# Shaping a helical minibinder for a roadblock/LC7 protein

A phenylalanine in a loop is the only aromatic residue in this binding site, an otherwise mostly helical surface where aliphatic side chains mingle with acidic and basic ones. The target is a roadblock/LC7 domain-containing protein from an unclassified Salinibacterium, and the binder is a miniprotein of 63 residues.

Target sequence: MISAAAAPTDGTSRDVDVDAPPTRTEPTLPAHLDPAIIEAATITLRELHSDFPSLLAAMVLTDDGFEIARTPALRRRTDAEPDHRLASMASSMQALSEAVSRELALGTTGLALIEADGGRVLFRRVPDHEIVLAAVLRDDDTIGRGMALTARLVKSLSVALRIARVAGEADAPPAD

Starting binder: SSEEVKAKLRELIRIAAKIISGGNPDEYVPTVLKLARNGDPKVREVALMALEEIAEERRERRR

Folding the sequences together gives this model.
């Protein structure tokens, strides 16, 4: 008699991608809830903030609008509870700038800038991490110096977050 | 201990930030080499990443 040889592989999980040896299917924490990511970003912002007086404030956020870290650290409840409103606005600014660049066939977006009477805000994507930097700069600095400072900050963030993600991957049970 | 491992990883993040903000990478070589011999494999792996950053900065500054 013919068997049910065409029976489907029931409940095929994504663990069947055997080219990636036994990786647990443990869910990855969102970056804004991952203590290692938060700490790495916090350390990086603090170090560069102390080295560059023209950096008034900076925030690192997920590109879907959640704050990971900021400098200076959040003061007491000036805003009642963190509701991620500024992070949401920053991620929207970056996404819109990228959409404009695509619409005009200009390629990848390098940065977005708000020039205001009280200072400048630069938005930059941190490559390979789905993360956006928003940096607030003193109004007595040039645009060129602000671009150079935020490029250093993005590079430093990229390295710090790579360190945090590698450390998190090495937490997998079969480390050595 | 876990707290000692976390402290070492924080130190390596600070070192990378200092180098990228313009510090002298040669100043950090002894510290990073010591961390590359740490018993914890995460500390060793991250110390190797820091050595790569040091090597890159040395090459760029040699011009």
């Amino acid at each position: 008699m013919i068997s049910a040889a065409a029976a489907p592989t029931d409940g095929t999980s994504r663990d069947v991608d055997v080219d990636a040896p036994p990786t647990r299917t443990e869910p990855t924490l969102p970056a804004h809830l991952d203590p290692a990511i938060i700490e790495a970003a916090t350390i990086t912002l603090r170090e560069l903030h102390s080295d560059f007086p023209s950096l008034l404030a900076a925030m690192v956020l997920t590109d879907d609008g959640f704050e990971i870290a900021r400098t200076p650290a959040l003061r007491r409840r000036t805003d009642a509870e963190p509701d991620h409103r500024l992070a949401s606005m920053a991620s929207s600014m970056q996404a819109l700038s990228e959409a404009v660049s695509r619409e005009l066939a200009l390629g990848t977006t390098g940065l977005a800038l708000i020039e205001a009477d009280g200072g400048r805000v630069l938005f930059r994507r941190v490559p390979d991490h789905e993360i956006v930097l928003a940096a607030v700069l003193r109004d007595d600095d040039t645009i060129g110096r602000g671009m150079a400072l935020t490029a250093r900050l993005v590079k430093s963030l990229s390295v710090a977050l790579r360190i945090a993600r590698v450390a998190g991957e090495a937490d997998a049970p079969p480390a050595d | 201990s876990s707290e000692e491992v976390k402290a070492k990883l924080r130190e390596l993040i600070r070192i990378a930030a200092k180098i990228i903000s313009g510090g002298n990478p040669d100043e950090y070589v002894p510290t990073v080499l010591k961390l590359a011999r740490n018993g914890d494999p995460k500390v060793r792996e991250v110390a190797l990443m820091a050595l790569e950053e040091i090597a890159e900065e040395r090459r760029e500054r040699r011009r």

All structures and binding outcomes here come from computation, and none has been measured.

The binder starts with its first and third helices against the target. On helix 1, I13 nestles among target A40, I43, A160 and I163, while R10, R14 and K18 pair with target glutamates. On helix 3, V46 meets target I163 and E57 forms a salt bridge with target K155. Each round makes swaps in the parent sequence, meaning the best binder so far.

## Round 1: S21G and E56D

With S21G and E56D, the binder is predicted to bind much more tightly. On helix 1, S21 rests against target L48 and F52 and hydrogen bonds to target D51, whereas glycine only grazes these residues. On helix 3, position 56 brushes target K155 both before and after.

The contacts alone do not explain the gain. One possibility is that even serine crowds this spot, and that removing the side chain lets the helix settle, although the effects of the swaps cannot be separated. Both enter the parent sequence.

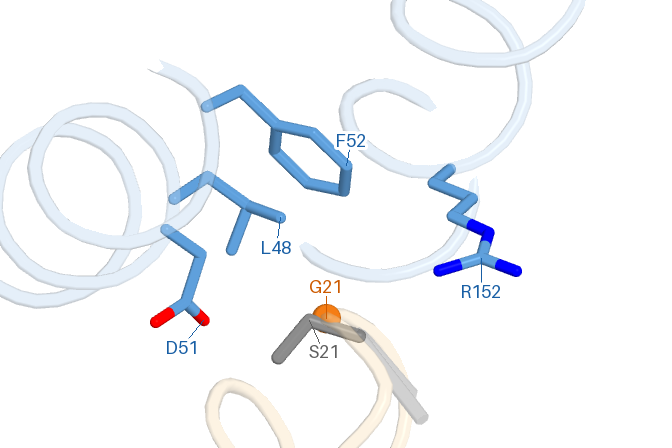
S21G is shown with target L48, D51, F52 and R152, with the old side chain in gray, the new residue in orange and target residues in blue. The close-ups each come from a single predicted structure, whose polar contacts are dashed; the text goes by what most predictions agree on, which may be fewer bonds.

## Round 2: K6R and V46A

Adding K6R and V46A gives tighter predicted binding. On helix 1, K6 has a salt bridge to target D171, but arginine finds no lasting partner. On helix 3, V46 touches target I163 and V166, and alanine keeps only I163. Elsewhere, binder E52 gains a salt bridge to target R162.

A smaller residue at 46 may let helix 3 sit more comfortably, and alanine also suits helices better than branched valine does. Either swap could contribute, and both are carried forward.

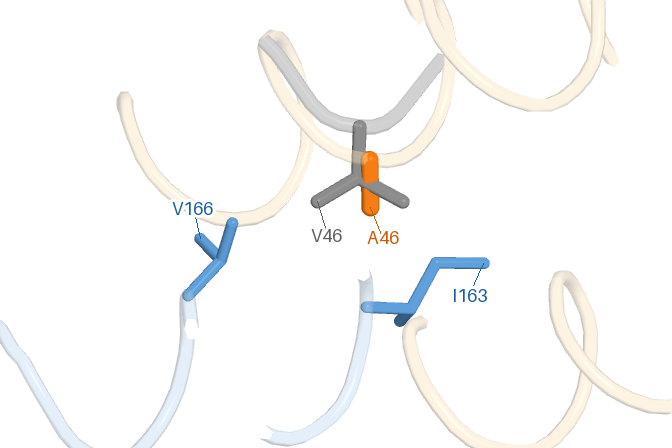
V46A is shown beside target I163 and V166.

## Round 3: I13W and I19W

The helix 1 swaps I13W and I19W yield a design predicted to bind much more weakly. Tryptophan at 13 retains target A40, A160 and I163, loses I43, reaches E39 and A164, and hydrogen bonds to the A160 backbone. Position 19 gives up a faint contact with target R152.

Helix 3 changes too: binder M49 loses target I163, and E53 replaces E52 as the partner of target R162. This suggests that a bulky ring disturbs the central packing, even while it adds contacts of its own. The parent sequence stays.

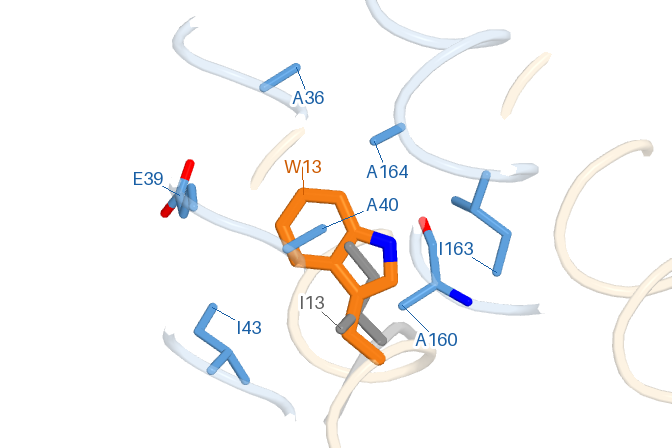
I13W is shown among target A36, E39, A40, I43, A160, I163 and A164.

## Round 4: L9I and G21E

Predicted binding weakens with L9I and G21E. On helix 1, L9 lies against target I163 and A167, while isoleucine reaches only A167. Glutamate at 21 contacts target E47, L48 and F52 and hydrogen bonds to the L48 backbone, but it also brings its negative charge near target D51.

Binder A46 loses target I163, and binder E57 loses its salt bridge to target R152. Charge repulsion and poorer nonpolar packing are both plausible causes. Neither swap is kept.

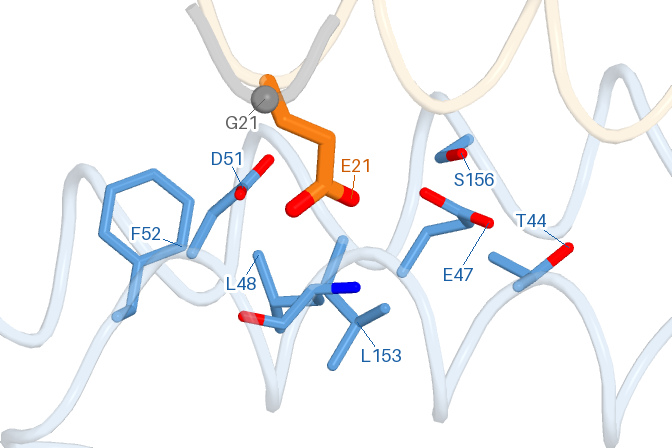
G21E is shown with target T44, E47, L48, D51, F52, L153 and S156.

## Round 5: S2D and D56S

S2D with D56S leaves predicted binding about the same. Position 2, early in helix 1, has no persistent target contact in either form. Serine at 56 turns a glancing contact with target K155 into a hydrogen bond. Such a bond probably competes with water, which could explain why it adds little. The parent sequence is unchanged.

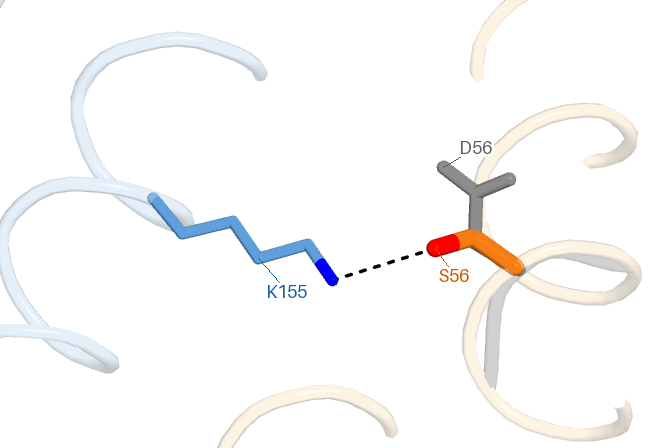
D56S is shown next to target K155.

## Round 6: S2D and L12Y

When S2D is paired with L12Y, the binder is predicted to bind far more weakly. Position 2 again stays clear of the target, and position 12 on helix 1 only skims target I163 as either leucine or tyrosine.

Since S2D is tolerated in round 5, L12Y is the likelier cause. The contacts offer no explanation, though tyrosine might disrupt the binder's own packing. Both swaps are dropped.

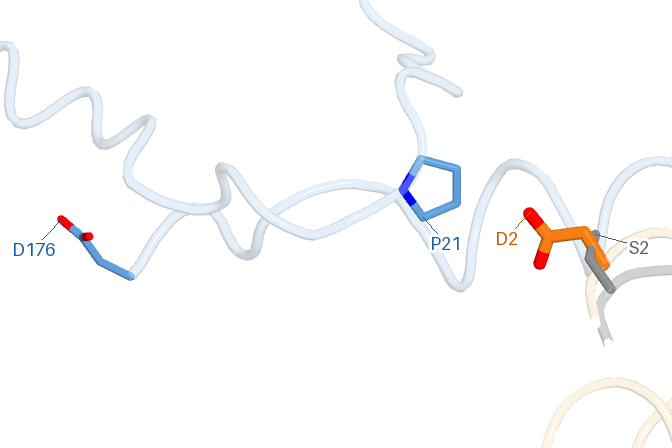
S2D is shown with target P21 and D176.

## Round 7: L9E and E60Q

The design carrying L9E and E60Q is predicted to bind more weakly. Glutamate at 9 still lies against target I163 and A167, but it puts a charge where leucine offers a nonpolar match. On helix 3, E60Q trades a salt bridge with target R152 for a passing touch on target K155. Either stripping water from the new charge or losing the ion pair could be costly, and the parent sequence stands.

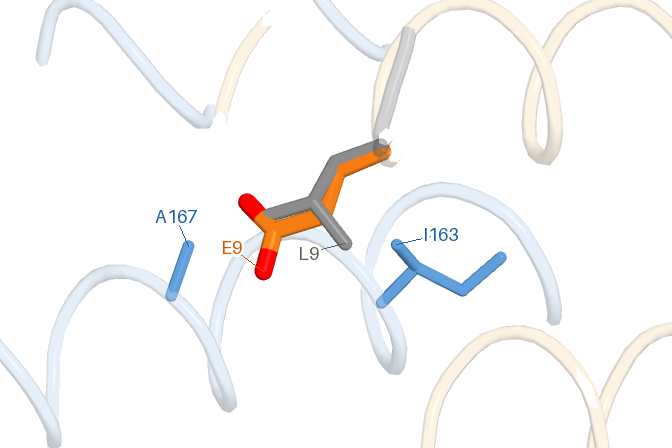
L9E is shown against target I163 and A167.

## Round 8: R6K and E52D

R6K and E52D make no appreciable difference to predicted binding. Neither arginine nor lysine at 6 holds on to the target here. The shorter aspartate at 52 loses the salt bridge to target R162, so that bridge appears dispensable. Restoring lysine at no evident cost also hints that V46A matters more in round 2, though this is not a clean test. Neither swap is adopted.

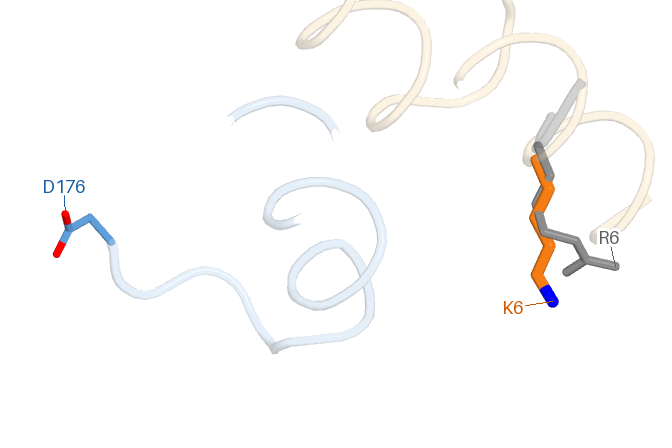
R6K is shown with target D176.

## Round 9: L51M and E53V

With L51M and E53V on helix 3, the binder is expected to bind about as tightly as the parent sequence, which is retained. Position 51 does not engage the target before or after. Valine at 53 gives up the salt bridge to target K155 but still leans on target V159, suggesting that a charge is optional here.

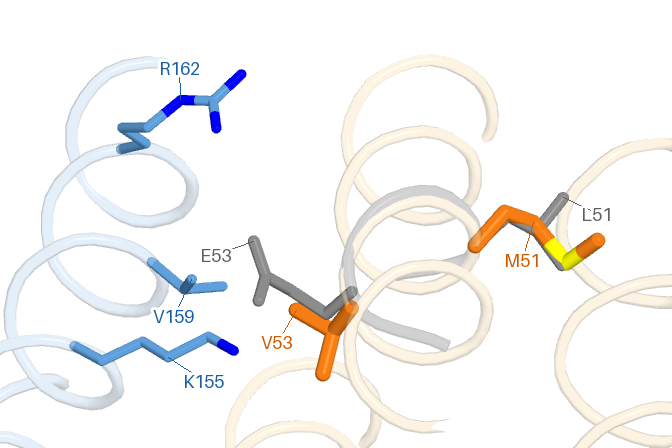
E53V and L51M are shown with target K155, V159 and R162.

## Round 10: A17L and E45W

Much weaker binding is predicted for A17L with E45W. On helix 1, A17 sits against target E47, and leucine extends to target T44 and S156 as well. On helix 3, position 45 meets target V166 as either residue.

The whole binder shifts. Its I20 gains target V159, but L9 loses target I163, I13 loses target I43, and K18 no longer rests against target E47. The added bulk may act as a wedge, although the blame cannot be assigned to one swap. Both are discarded.

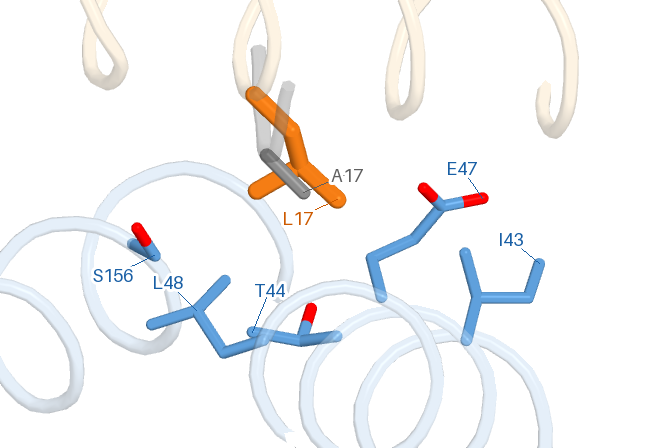
A17L is shown among target I43, T44, E47, L48 and S156.

## Round 11: R10W and E53Q

R10W and E53Q together leave predicted affinity essentially level. Tryptophan at 10 loses arginine's salt bridge to target E39, stays against target E39 and I43, and adds A36 and A167. Glutamine at 53 keeps target V159 without the salt bridge to K155. Position 10 seems to have room for a ring, whose extra packing may offset the lost ion pairs. The parent sequence remains.

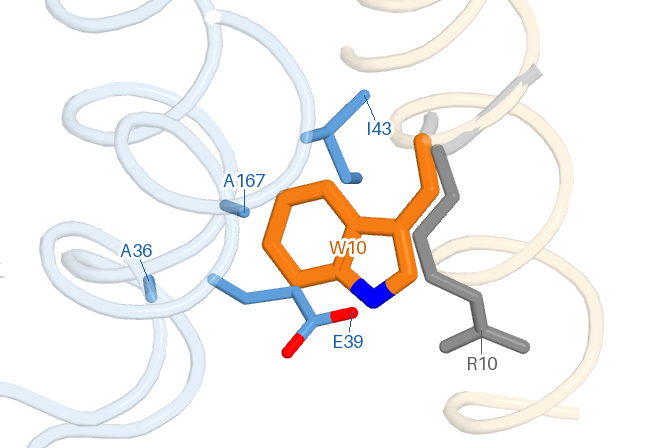
R10W is shown with target A36, E39, I43 and A167.

## Round 12: S2N and K42V

The binder with S2N and K42V is predicted to bind much as before. Position 2 remains out of contact. On helix 3, valine at 42 touches target V166 and A170 just as lysine does, so lysine probably contributes through its carbon chain more than its charge. The swaps are not carried forward.

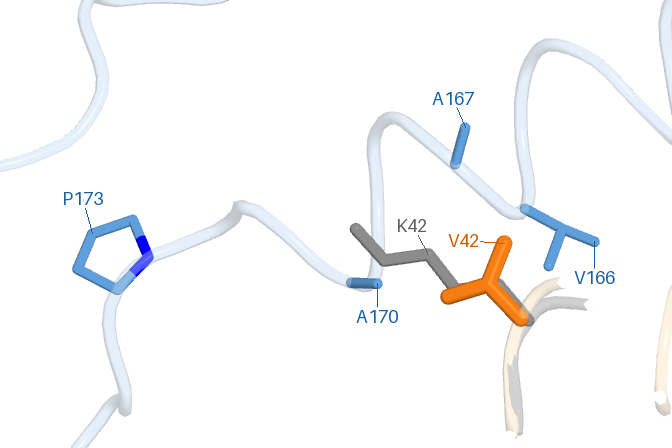
K42V is shown near target V166, A167, A170 and P173.

## Round 13: R6N and E52D

Predicted binding holds steady with R6N and E52D. Asparagine at 6 makes a faint contact with target A167 that arginine lacks, and aspartate at 52 again loses target R162. Binder K42 gains a hydrogen bond to the backbone of target A167, while binder E45 comes near the like charge of target E169. These changes may be small or may cancel, and the parent sequence stays.

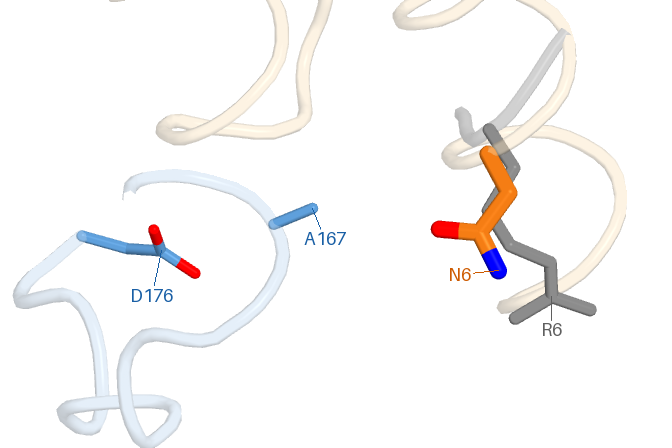
R6N is shown with target A167 and D176.

## Round 14: G21N and E53D

Combining G21N and E53D gives a design predicted to bind much more weakly. Where glycine hardly meets the target, asparagine presses against target L48 and hydrogen bonds to the backbone of target E47. Aspartate at 53 keeps target V159 but switches its salt bridge from K155 to R162, which binder E52 releases.

Target R152 loses both its hydrogen bond with the backbone of binder I20 and its salt bridge with binder E57. Alongside rounds 1 and 4, this suggests that a side chain at 21 costs more than it gains, though each test includes another swap. Neither change is kept.

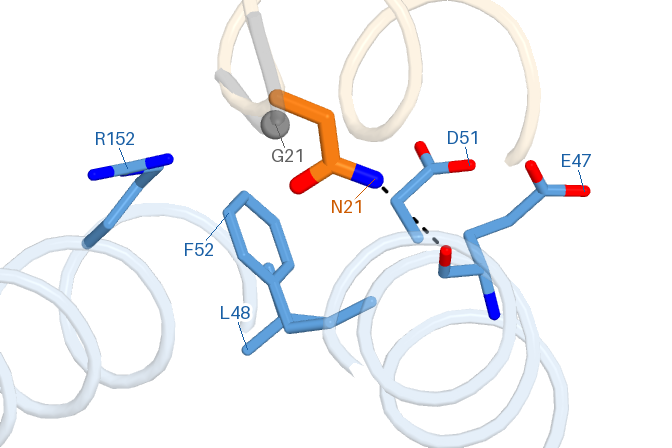
G21N is shown with target E47, L48, D51, F52 and R152.

## Round 15: I20L and E45M

I20L and E45M are about neutral for predicted binding. On helix 1, leucine at 20 preserves the backbone hydrogen bond to target R152 and the packing with K155 and S156, though it no longer lies against R152. Methionine at 45 keeps target V166. Binder K42 gains a salt bridge to target D171 as binder E57 loses one to target K155. Swaps of similar size seem to be tolerated here, but the parent sequence is retained.

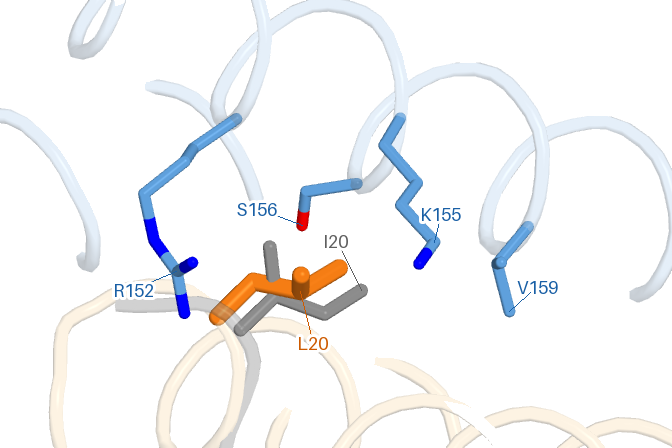
I20L is shown beside target R152, K155, S156 and V159.

## Round 16: E3R and I13V

With E3R and I13V, predicted affinity is about unchanged, and neither swap is adopted. Position 3 on helix 1 has no lasting target contact with either charge. Valine at 13 meets target A40, I43, A160 and I163 just as isoleucine does, so this patch appears to accept a slightly smaller branched side chain.

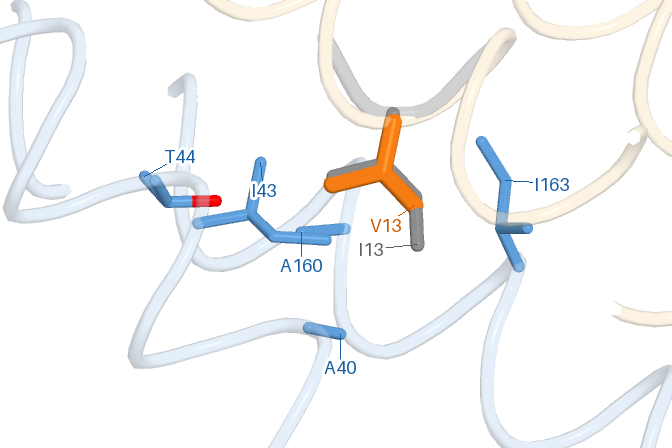
I13V is shown among target A40, I43, T44, A160 and I163.

## The final design and what the target wants

The best design is the parent sequence from round 2, which carries K6R, S21G, V46A and E56D and is predicted to bind much more tightly than the starting binder.

Final binder: SSEEVRAKLRELIRIAAKIIGGGNPDEYVPTVLKLARNGDPKVREAALMALEEIADERRERRR

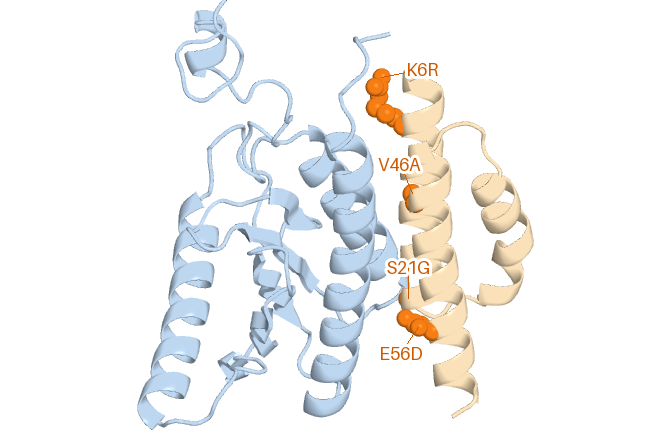
The whole final complex is shown with the target in pale blue, the binder in pale orange and the side chains that differ from the start as orange spheres.

The predictions favor an aliphatic center around target I163, supplied by binder L9, I13, A46 and M49, with valine also acceptable at 13. Farther along helix 1, they favor alanine at 17, isoleucine or leucine at 20 with its backbone bonded to target R152, and glycine at 21, facing target L48, D51 and F52.

Around this center, binder R10 and K18 pair with target E39 and E47, and helix 3 glutamates pair with target R152, K155 and R162. The salt bridges from binder positions 10, 52 and 53 appear replaceable, while that from E60 may matter more.

Because the swaps come in pairs, the warnings are inferences. The predictions disfavor designs with bulky residues at 12, 13 or 17, a charge at 9, or a side chain at 21, and tryptophan at 19 or 45 remains suspect. Overall, they favor a close fit of modest side chains over larger ones that simply touch more of the target.